The binder covers a surface made almost entirely of loops, where aromatic and sulfur-containing side chains lie among charged ones. This surface belongs to a PQQ-dependent catabolism-associated CXXCW motif protein from Thiotrichaceae.

Target sequence: MKRSLLPAFLCLGLSACQPASDAPICERTPDMPPGLKMEHYRGPTPACVPNAAMLDVPGLQALQRKEKPILIDVWAILLRRETGFPSVWLPNEEHDSLPGAVWLPNVGYGKLEPDIETYLQHNLQHLTGGDKSKPLVFFCVADCWMSWNTAQRVREYGYTKVYWYKDGTDGWAEAGLPLSKANPVPLE

Starting minibinder, 65 residues: SAFRRLLDMMPQQEKDALQFYLEGLAKRLERERKENLAAGNYRQAAILQAQIEVVRRMLEELEEQ

The predicted pose of the binder on its target:
Amino acid sequence: MKRSLLPAFLCLGLSACQPASDAPICERTPDMPPGLKMEHYRGPTPACVPNAAMLDVPGLQALQRKEKPILIDVWAILLRRETGFPSVWLPNEEHDSLPGAVWLPNVGYGKLEPDIETYLQHNLQHLTGGDKSKPLVFFCVADCWMSWNTAQRVREYGYTKVYWYKDGTDGWAEAGLPLSKANPVPLE
Amino acid sequence: SAFRRLLDMMPQQEKDALQFYLEGLAKRLERERKENLAAGNYRQAAILQAQIEVVRRMLEELEEQ
């Protein structure tokens, strides 16, 4: 019994009788790679992401008013690795993000190093308290495939309520909304 | 080139981070060039064009890896 395609009929109207259903299925389009984006992460992204709901600025604001989504910034930066020392994020410039966002760098590459995959999974477990139904919003800047990849990867980890905020911090600033200084969650 | 030799020494994750940074830099410089052209700042736009060309060549070297 699936209510996503039957819901409006409870209200006796046509489309209005379908209950609020899951977001429309994101059909694959020619601008999508055959899986995750594996290179050239800074360029126009598709209009949607498979298995996750797309948000623009008004959509994210509406979600924030109705729920307490966990906002995850996936802007990528340099990671310094040295044998015998903890690995350290090396931001090449000050980074501003949405207020209250958690910044997990480098989790949006098409293939993750094992320590980065563990970092992502561990932080998601911690942020959600193990509840895979918590609403998660992934974003970056405009024209950034990192968040498009991460939303799909996180769905594969079994998280059920995944959103992609396409325009990222660029869109937030363009809308006149405030940003605040962000620090990356340490790798270790 | 000297740049190519440096790339040969870098771990893949550092090359990926450099590519991500340079792609973003190219987009910022392109935006700045467009803004300067619209404002009539043609000398500055020409400087930005030269900077964009350098960044694109670095990206080409990365892609040949």

All structures here are predicted, and every binding outcome is computed from them rather than measured.

The starting binder engages mainly through its second helix. Its Phe20 lies against target Tyr41, Arg42, Trp75, Ala76, Cys144 and Met146, with mostly polar contacts on either side. Each step modifies the incumbent, the best design up to that point.

## Step 1: Q13R

Q13R merits a look because it improves predicted binding. Binder Gln13 rests against target Glu113, whereas arginine forms a salt bridge with it and also reaches target Tyr109. The binder shifts, bringing its Gln12 and Asp16 against target Glu39, with Asp16 also hydrogen-bonding to the backbone of target His40. The new charge pair plausibly drives the gain. The replacement is carried forward.

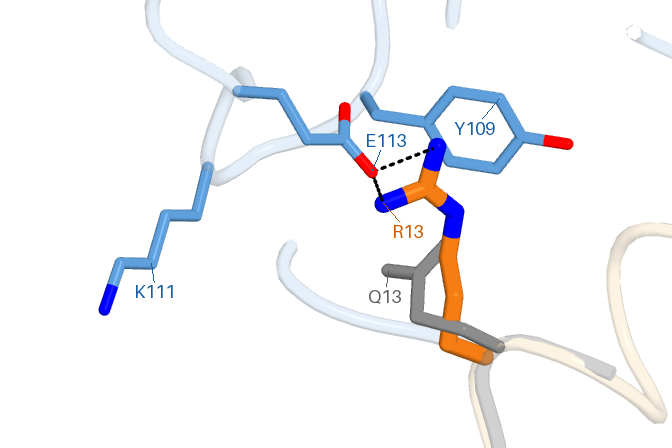
Q13R with target Tyr109, Lys111 and Glu113, the old binder superposed on the new pose (old side chain gray, new orange, target blue). Only one of the repeated predictions is pictured each time, with dashes for its possible hydrogen bonds; the discussion ignores those that don't recur across predictions.

## Step 2: Q19H and E63S

With Q19H and E63S in place, the binder is predicted to outbind the incumbent. Binder His19 lies against target Arg42, as glutamine does, while position 63, in the third helix, has no stable contact before or after. Binder Lys27 gains contact with target Glu93, and binder Arg31 hydrogen-bonds to the backbone of target Glu94. The two replacements' contributions are not separated, and both are carried forward.

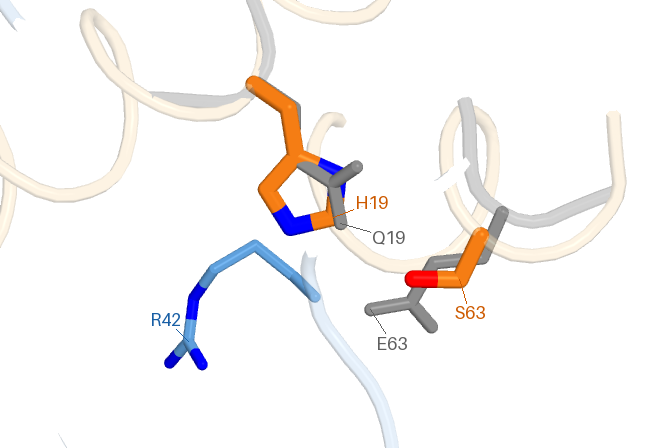
Q19H and E63S, with target Arg42.

## Step 3: F20W and G24Q

Variant F20W/G24Q is modelled as a severely compromised binder and cannot be placed reliably on the target. In the incumbent, Phe20 sits in a largely hydrophobic pocket, and Gly24 grazes target Asn92 and Glu93. Both replacements add bulk, so crowding at either site could be responsible. Neither is kept.

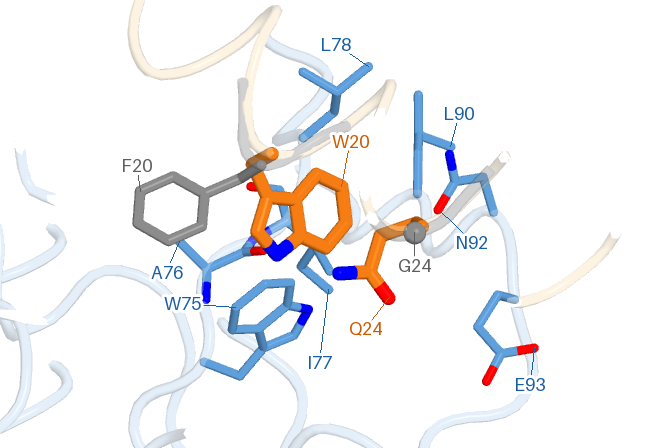
F20W and G24Q superposed on the earlier pose, with target residues including Trp75, Ala76, Asn92 and Glu93.

## Step 4: A17E

A17E is of interest because it leaves predicted binding essentially unmoved. Alanine and glutamate alike only brush target Leu78 and Tyr109, so the added charge seems to find no partner. Binder Arg31 loses its bonds to target Glu94 and Asp96 without evident cost. The incumbent stands.

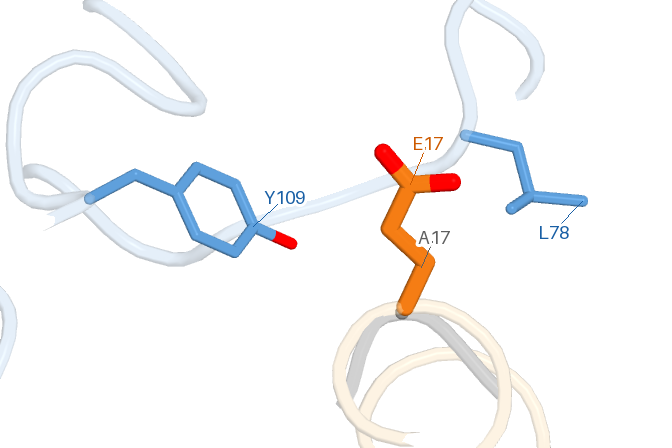
A17E, with target Leu78 and Tyr109.

## Step 5: K27P

With K27P in place, the binder is expected to fall far short of the incumbent. The lysine's contact with target Glu93 disappears and the pose shifts, detaching binder Gln12 and Asp16 from target Glu39. Proline lacks the amide hydrogen needed within a helix and probably distorts the one that carries the interface. Lysine stays.

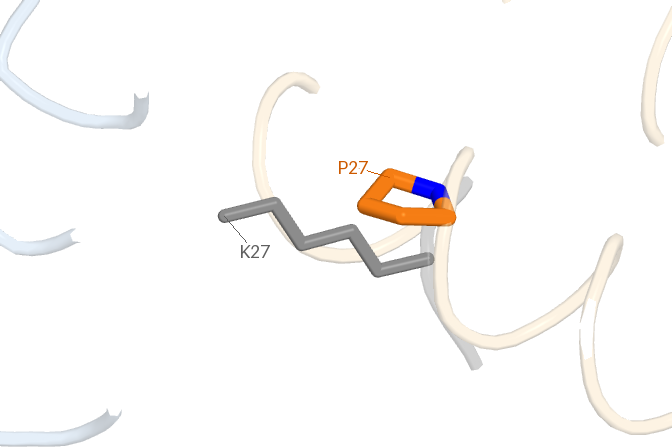
K27P, with the old binder superposed on the new pose and no target residue near enough to draw.

## Step 6: Y21D

Variant Y21D behaves in the model as roughly equivalent to the incumbent. Aspartate keeps the tyrosine's contact with target Leu78 and its backbone hydrogen bond to target Asn92, and adds another bond to that asparagine. This may offset contacts lost by binder Lys27 and Arg31. The ring appears dispensable, but the replacement is not adopted.

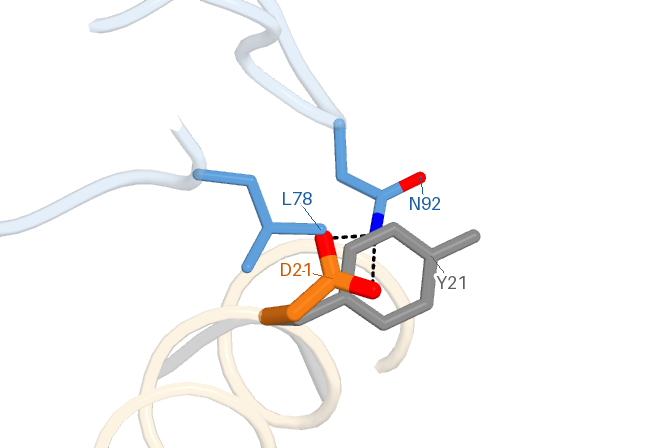
Y21D, with target Leu78 and Asn92.

## Step 7: A17E and K27R

The pairing of A17E and K27R deserves attention because it hardly alters computed binding. Binder Glu17 remains peripheral. Binder Arg27 trades the lysine's contact with target Glu93 for contact with target Val141 and a salt bridge to target Asp170. It also approaches the positive charge of target Arg42, so attraction and repulsion may cancel. The incumbent is retained.

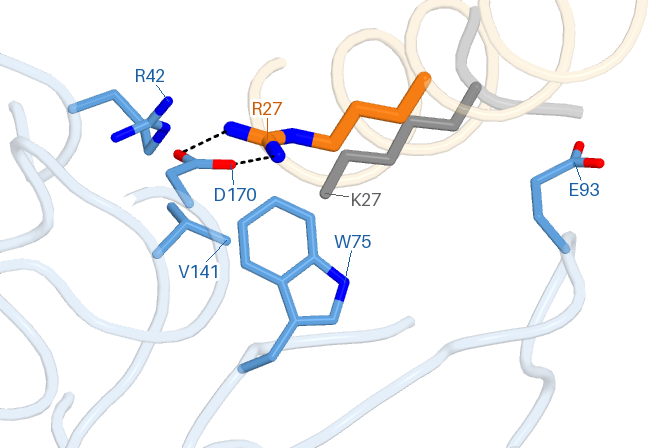
K27R, with target Arg42, Trp75, Glu93, Val141 and Asp170.

## Step 8: F20H

With F20H in place, the binder is predicted to underperform the incumbent by a wide margin. No dependable pose emerges. Histidine is smaller and more polar than phenylalanine, and is presumably a poor partner for target Trp75, Ala76, Cys144 and Met146. A ring alone does not seem sufficient, and phenylalanine stays.

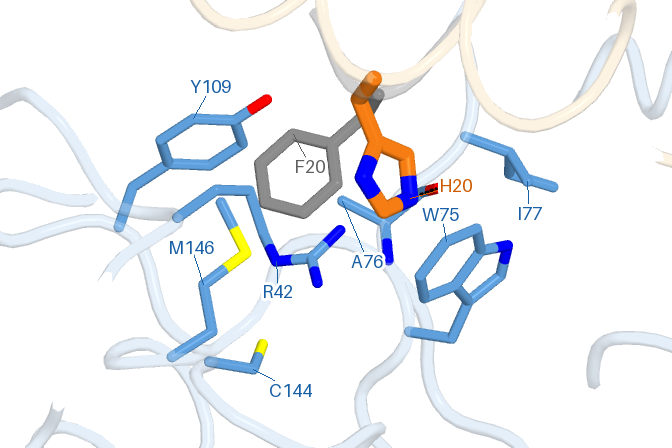
F20H, with target residues including Trp75, Ala76, Cys144 and Met146.

## Step 9: A17E and L37A

Variant A17E/L37A is computed to bind about as well as the incumbent. Binder Glu17 again only skims target Leu78 and Tyr109. Binder position 37, farther along the second helix, has no lasting target contact as leucine or alanine, which may explain why shortening it matters little. Neither replacement is adopted.

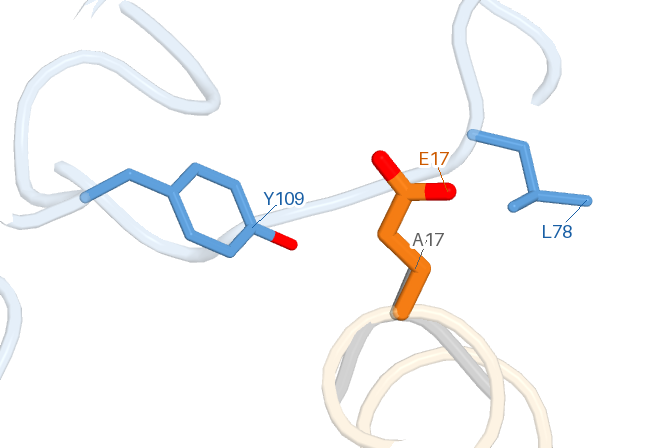
A17E beside target Leu78 and Tyr109.

## Step 10: E23D and L25I

E23D with L25I merits a look because it leaves predicted binding about level. Though shorter than glutamate, binder Asp23 preserves the salt bridge to target Arg42 and the contact with target Trp75. Binder Ile25 rests on target Glu93, whereas leucine grazes target Asn92. Binder Lys27 and Arg28 gain salt bridges while hydrogen bonds to target Asn92 are lost, apparently an even trade. The incumbent stands.

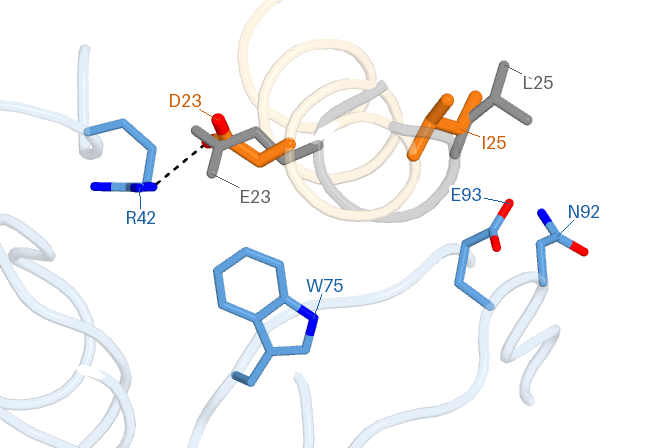
E23D and L25I, with target Arg42, Trp75, Asn92 and Glu93.

## Step 11: R13N and D16N

With R13N and D16N in place, the binder is modelled as far weaker than the incumbent. Binder position 13 gives up target Tyr109 and the salt bridge to target Glu113, bonding instead to the backbone of target Leu79. Binder position 16 leaves target Glu39, His40 and Tyr41 for Tyr109 as the pose shifts. Either lost charge may help locate the helix, but their effects are not separated. Both replacements are dropped.

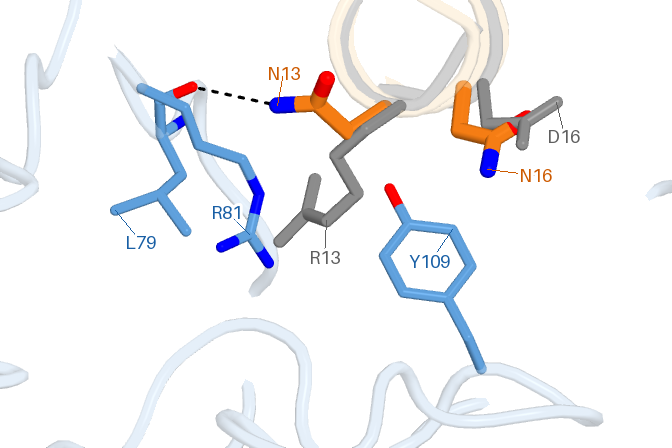
R13N and D16N with target Leu79, Arg81 and Tyr109, the old binder superposed on the new pose.

## Step 12: H19F

Variant H19F behaves in the prediction as a compromised binder. Either ring lies against target Arg42. Binder Arg31 loses its bonds to target Glu94 and Asp96, but the same loss is tolerated in step 4, so the contacts do not explain the decline. Histidine stays.

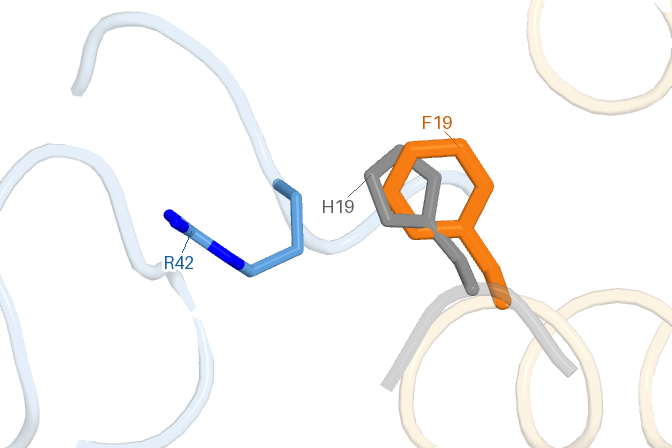
H19F, with target Arg42.

## Step 13: Y21H

Y21H is of interest because it sharply impairs predicted binding. Histidine abandons the tyrosine's partners, target Leu78 and Asn92, for target Trp75, Ile77 and the backbone of Ala76. The binder shifts, and its Gln12 and Asp16 lose their hold on target Glu39. Since aspartate is tolerated here, this rearrangement is a likelier cause than the absence of tyrosine itself. The replacement is discarded.

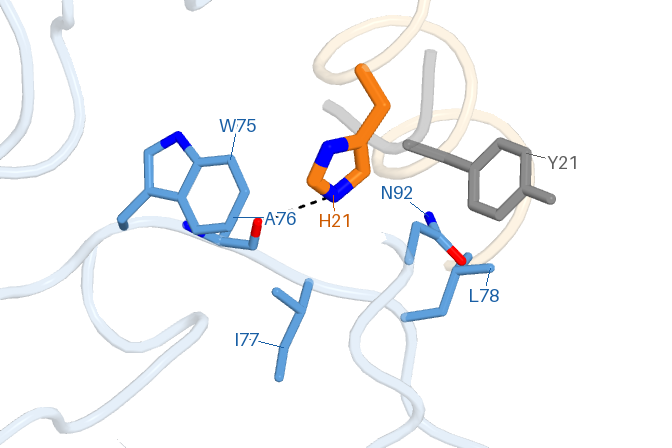
Y21H, with target Trp75, Ala76, Ile77, Leu78 and Asn92.

## Step 14: D16Y

With D16Y in place, the binder is expected to trail the incumbent badly. Tyrosine retains the aspartate's contacts with target Glu39, His40 and Tyr41 and also reaches target Tyr109. However, binder Phe20 loses that same Tyr109, and binder Gln12 loses target Glu39. The large ring may disturb its neighbours, or the missing charge may matter. Aspartate stays.

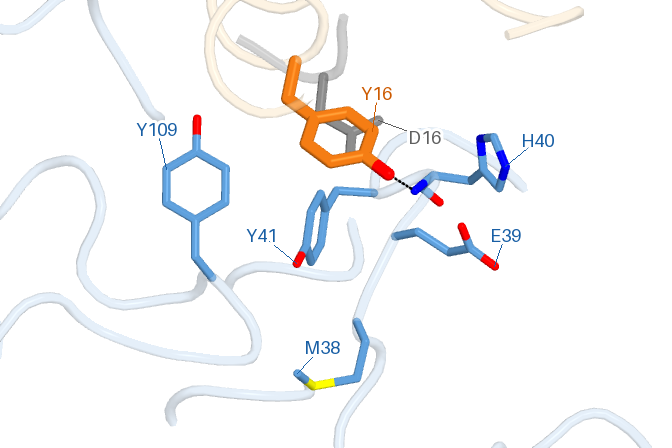
D16Y, with target Met38, Glu39, His40, Tyr41 and Tyr109.

## Step 15: F20V and L25H

Variant F20V/L25H is modelled as a much poorer binder. Of the pocket surrounding binder Phe20, valine reaches only target Trp75 and Ala76. Binder position 25 exchanges a glancing contact with target Asn92 for one with target Glu93. An underfilled pocket is a plausible cause, although L25H may contribute. Neither replacement is kept.

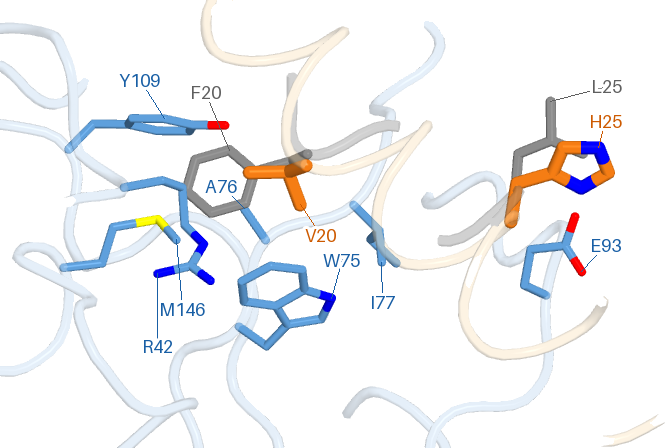
F20V and L25H, with target residues including Trp75, Ala76, Glu93 and Met146.

## Step 16: F20W and K27Y

The pairing of F20W and K27Y deserves attention because it greatly weakens computed binding. Binder Trp20 occupies the pocket and hydrogen-bonds to the backbone of target Ala76, but loses target Tyr109. Binder position 27 moves from target Glu93 to target Arg42 and Asp143. In the shifted pose, binder Arg13 approaches the like charge of target Arg81. Accommodating the larger rings may displace the helix, though neither can be blamed alone. The incumbent is retained.

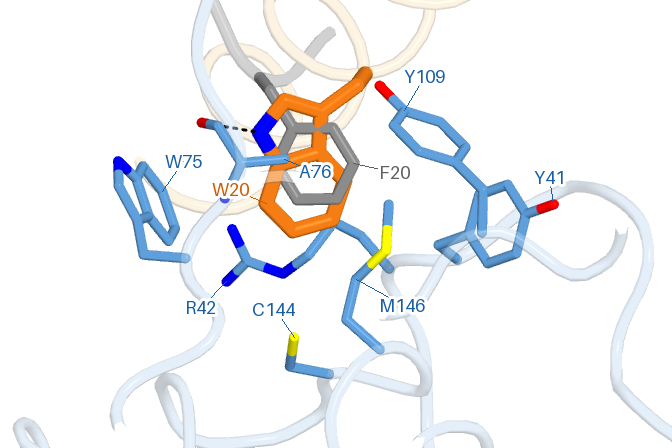
F20W, with target residues including Tyr41, Trp75, Ala76 and Tyr109.

## Step 17: R13L and F20V

With R13L and F20V in place, the binder is predicted to fall well below the incumbent, and no reliable complex is obtained. Leucine cannot reproduce the arginine's salt bridge to target Glu113 or its hydrogen bond to target Tyr109, while valine offers the pocket much less surface than phenylalanine. Both losses may count, and both replacements are dropped.

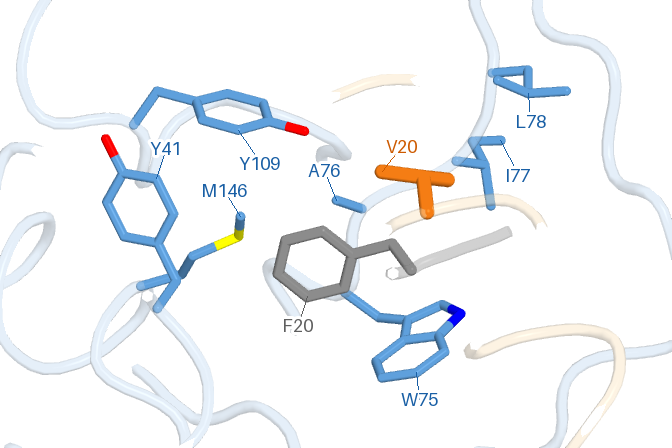
F20V, with target residues including Tyr41, Trp75, Tyr109 and Met146.

## Step 18: E23Q

Variant E23Q behaves in the model as a weaker binder. Glutamine still lies against target Arg42 and Trp75 but forms no salt bridge with the arginine, and contacts made by binder Lys27, Arg28 and Arg31 also change. Together with the tolerance of aspartate in step 10, this suggests that charge matters more than length here. Glutamate stays.

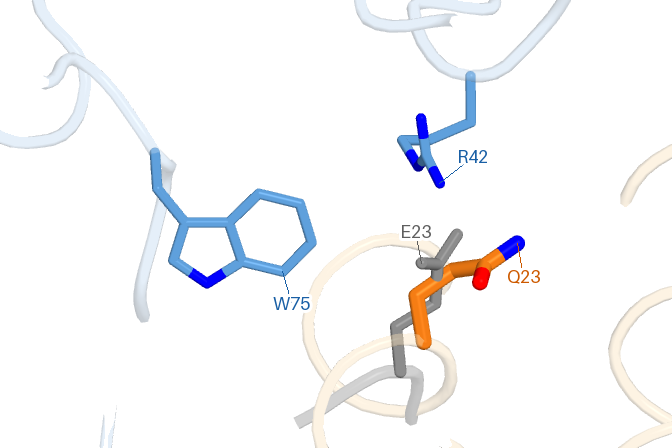
E23Q, with target Arg42 and Trp75.

## The final design and what the predictions favor

The best design carries Q13R, Q19H and E63S. It is predicted to bind far better than the starting binder, with a confidently modelled interface.

Final sequence: SAFRRLLDMMPQREKDALHFYLEGLAKRLERERKENLAAGNYRQAAILQAQIEVVRRMLEELSEQ

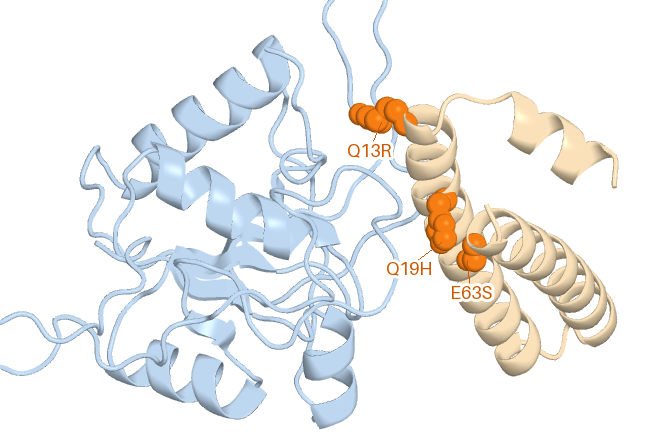
The final complex, with the target pale blue, the binder pale orange and side chains that differ from the start as orange spheres.

The predictions favor a continuous helix that sets binder Phe20 among target Tyr41, Arg42, Trp75, Ala76, Tyr109, Cys144 and Met146. Every variant lacking this phenylalanine fares far worse, although only histidine is tested alone. Around it, they favor polar binder residues: arginine at 13 to pair with target Glu113, a compact aspartate at 16 against target Glu39 to Tyr41, and an acid at 23 to pair with target Arg42. Beside that arginine, histidine is preferred to phenylalanine at binder position 19.

Binder position 21 accepts tyrosine or aspartate, both of which stay with target Leu78 and Asn92, and position 27 accepts lysine or arginine. Glutamate at 17, isoleucine at 25 and alanine at 37 are tolerated in the combinations tried, without predicted benefit. The models disfavor proline within the binding helix, tyrosine at 16, histidine at 21, a neutral amide at 23, and removing the charges at 13 and 16 together.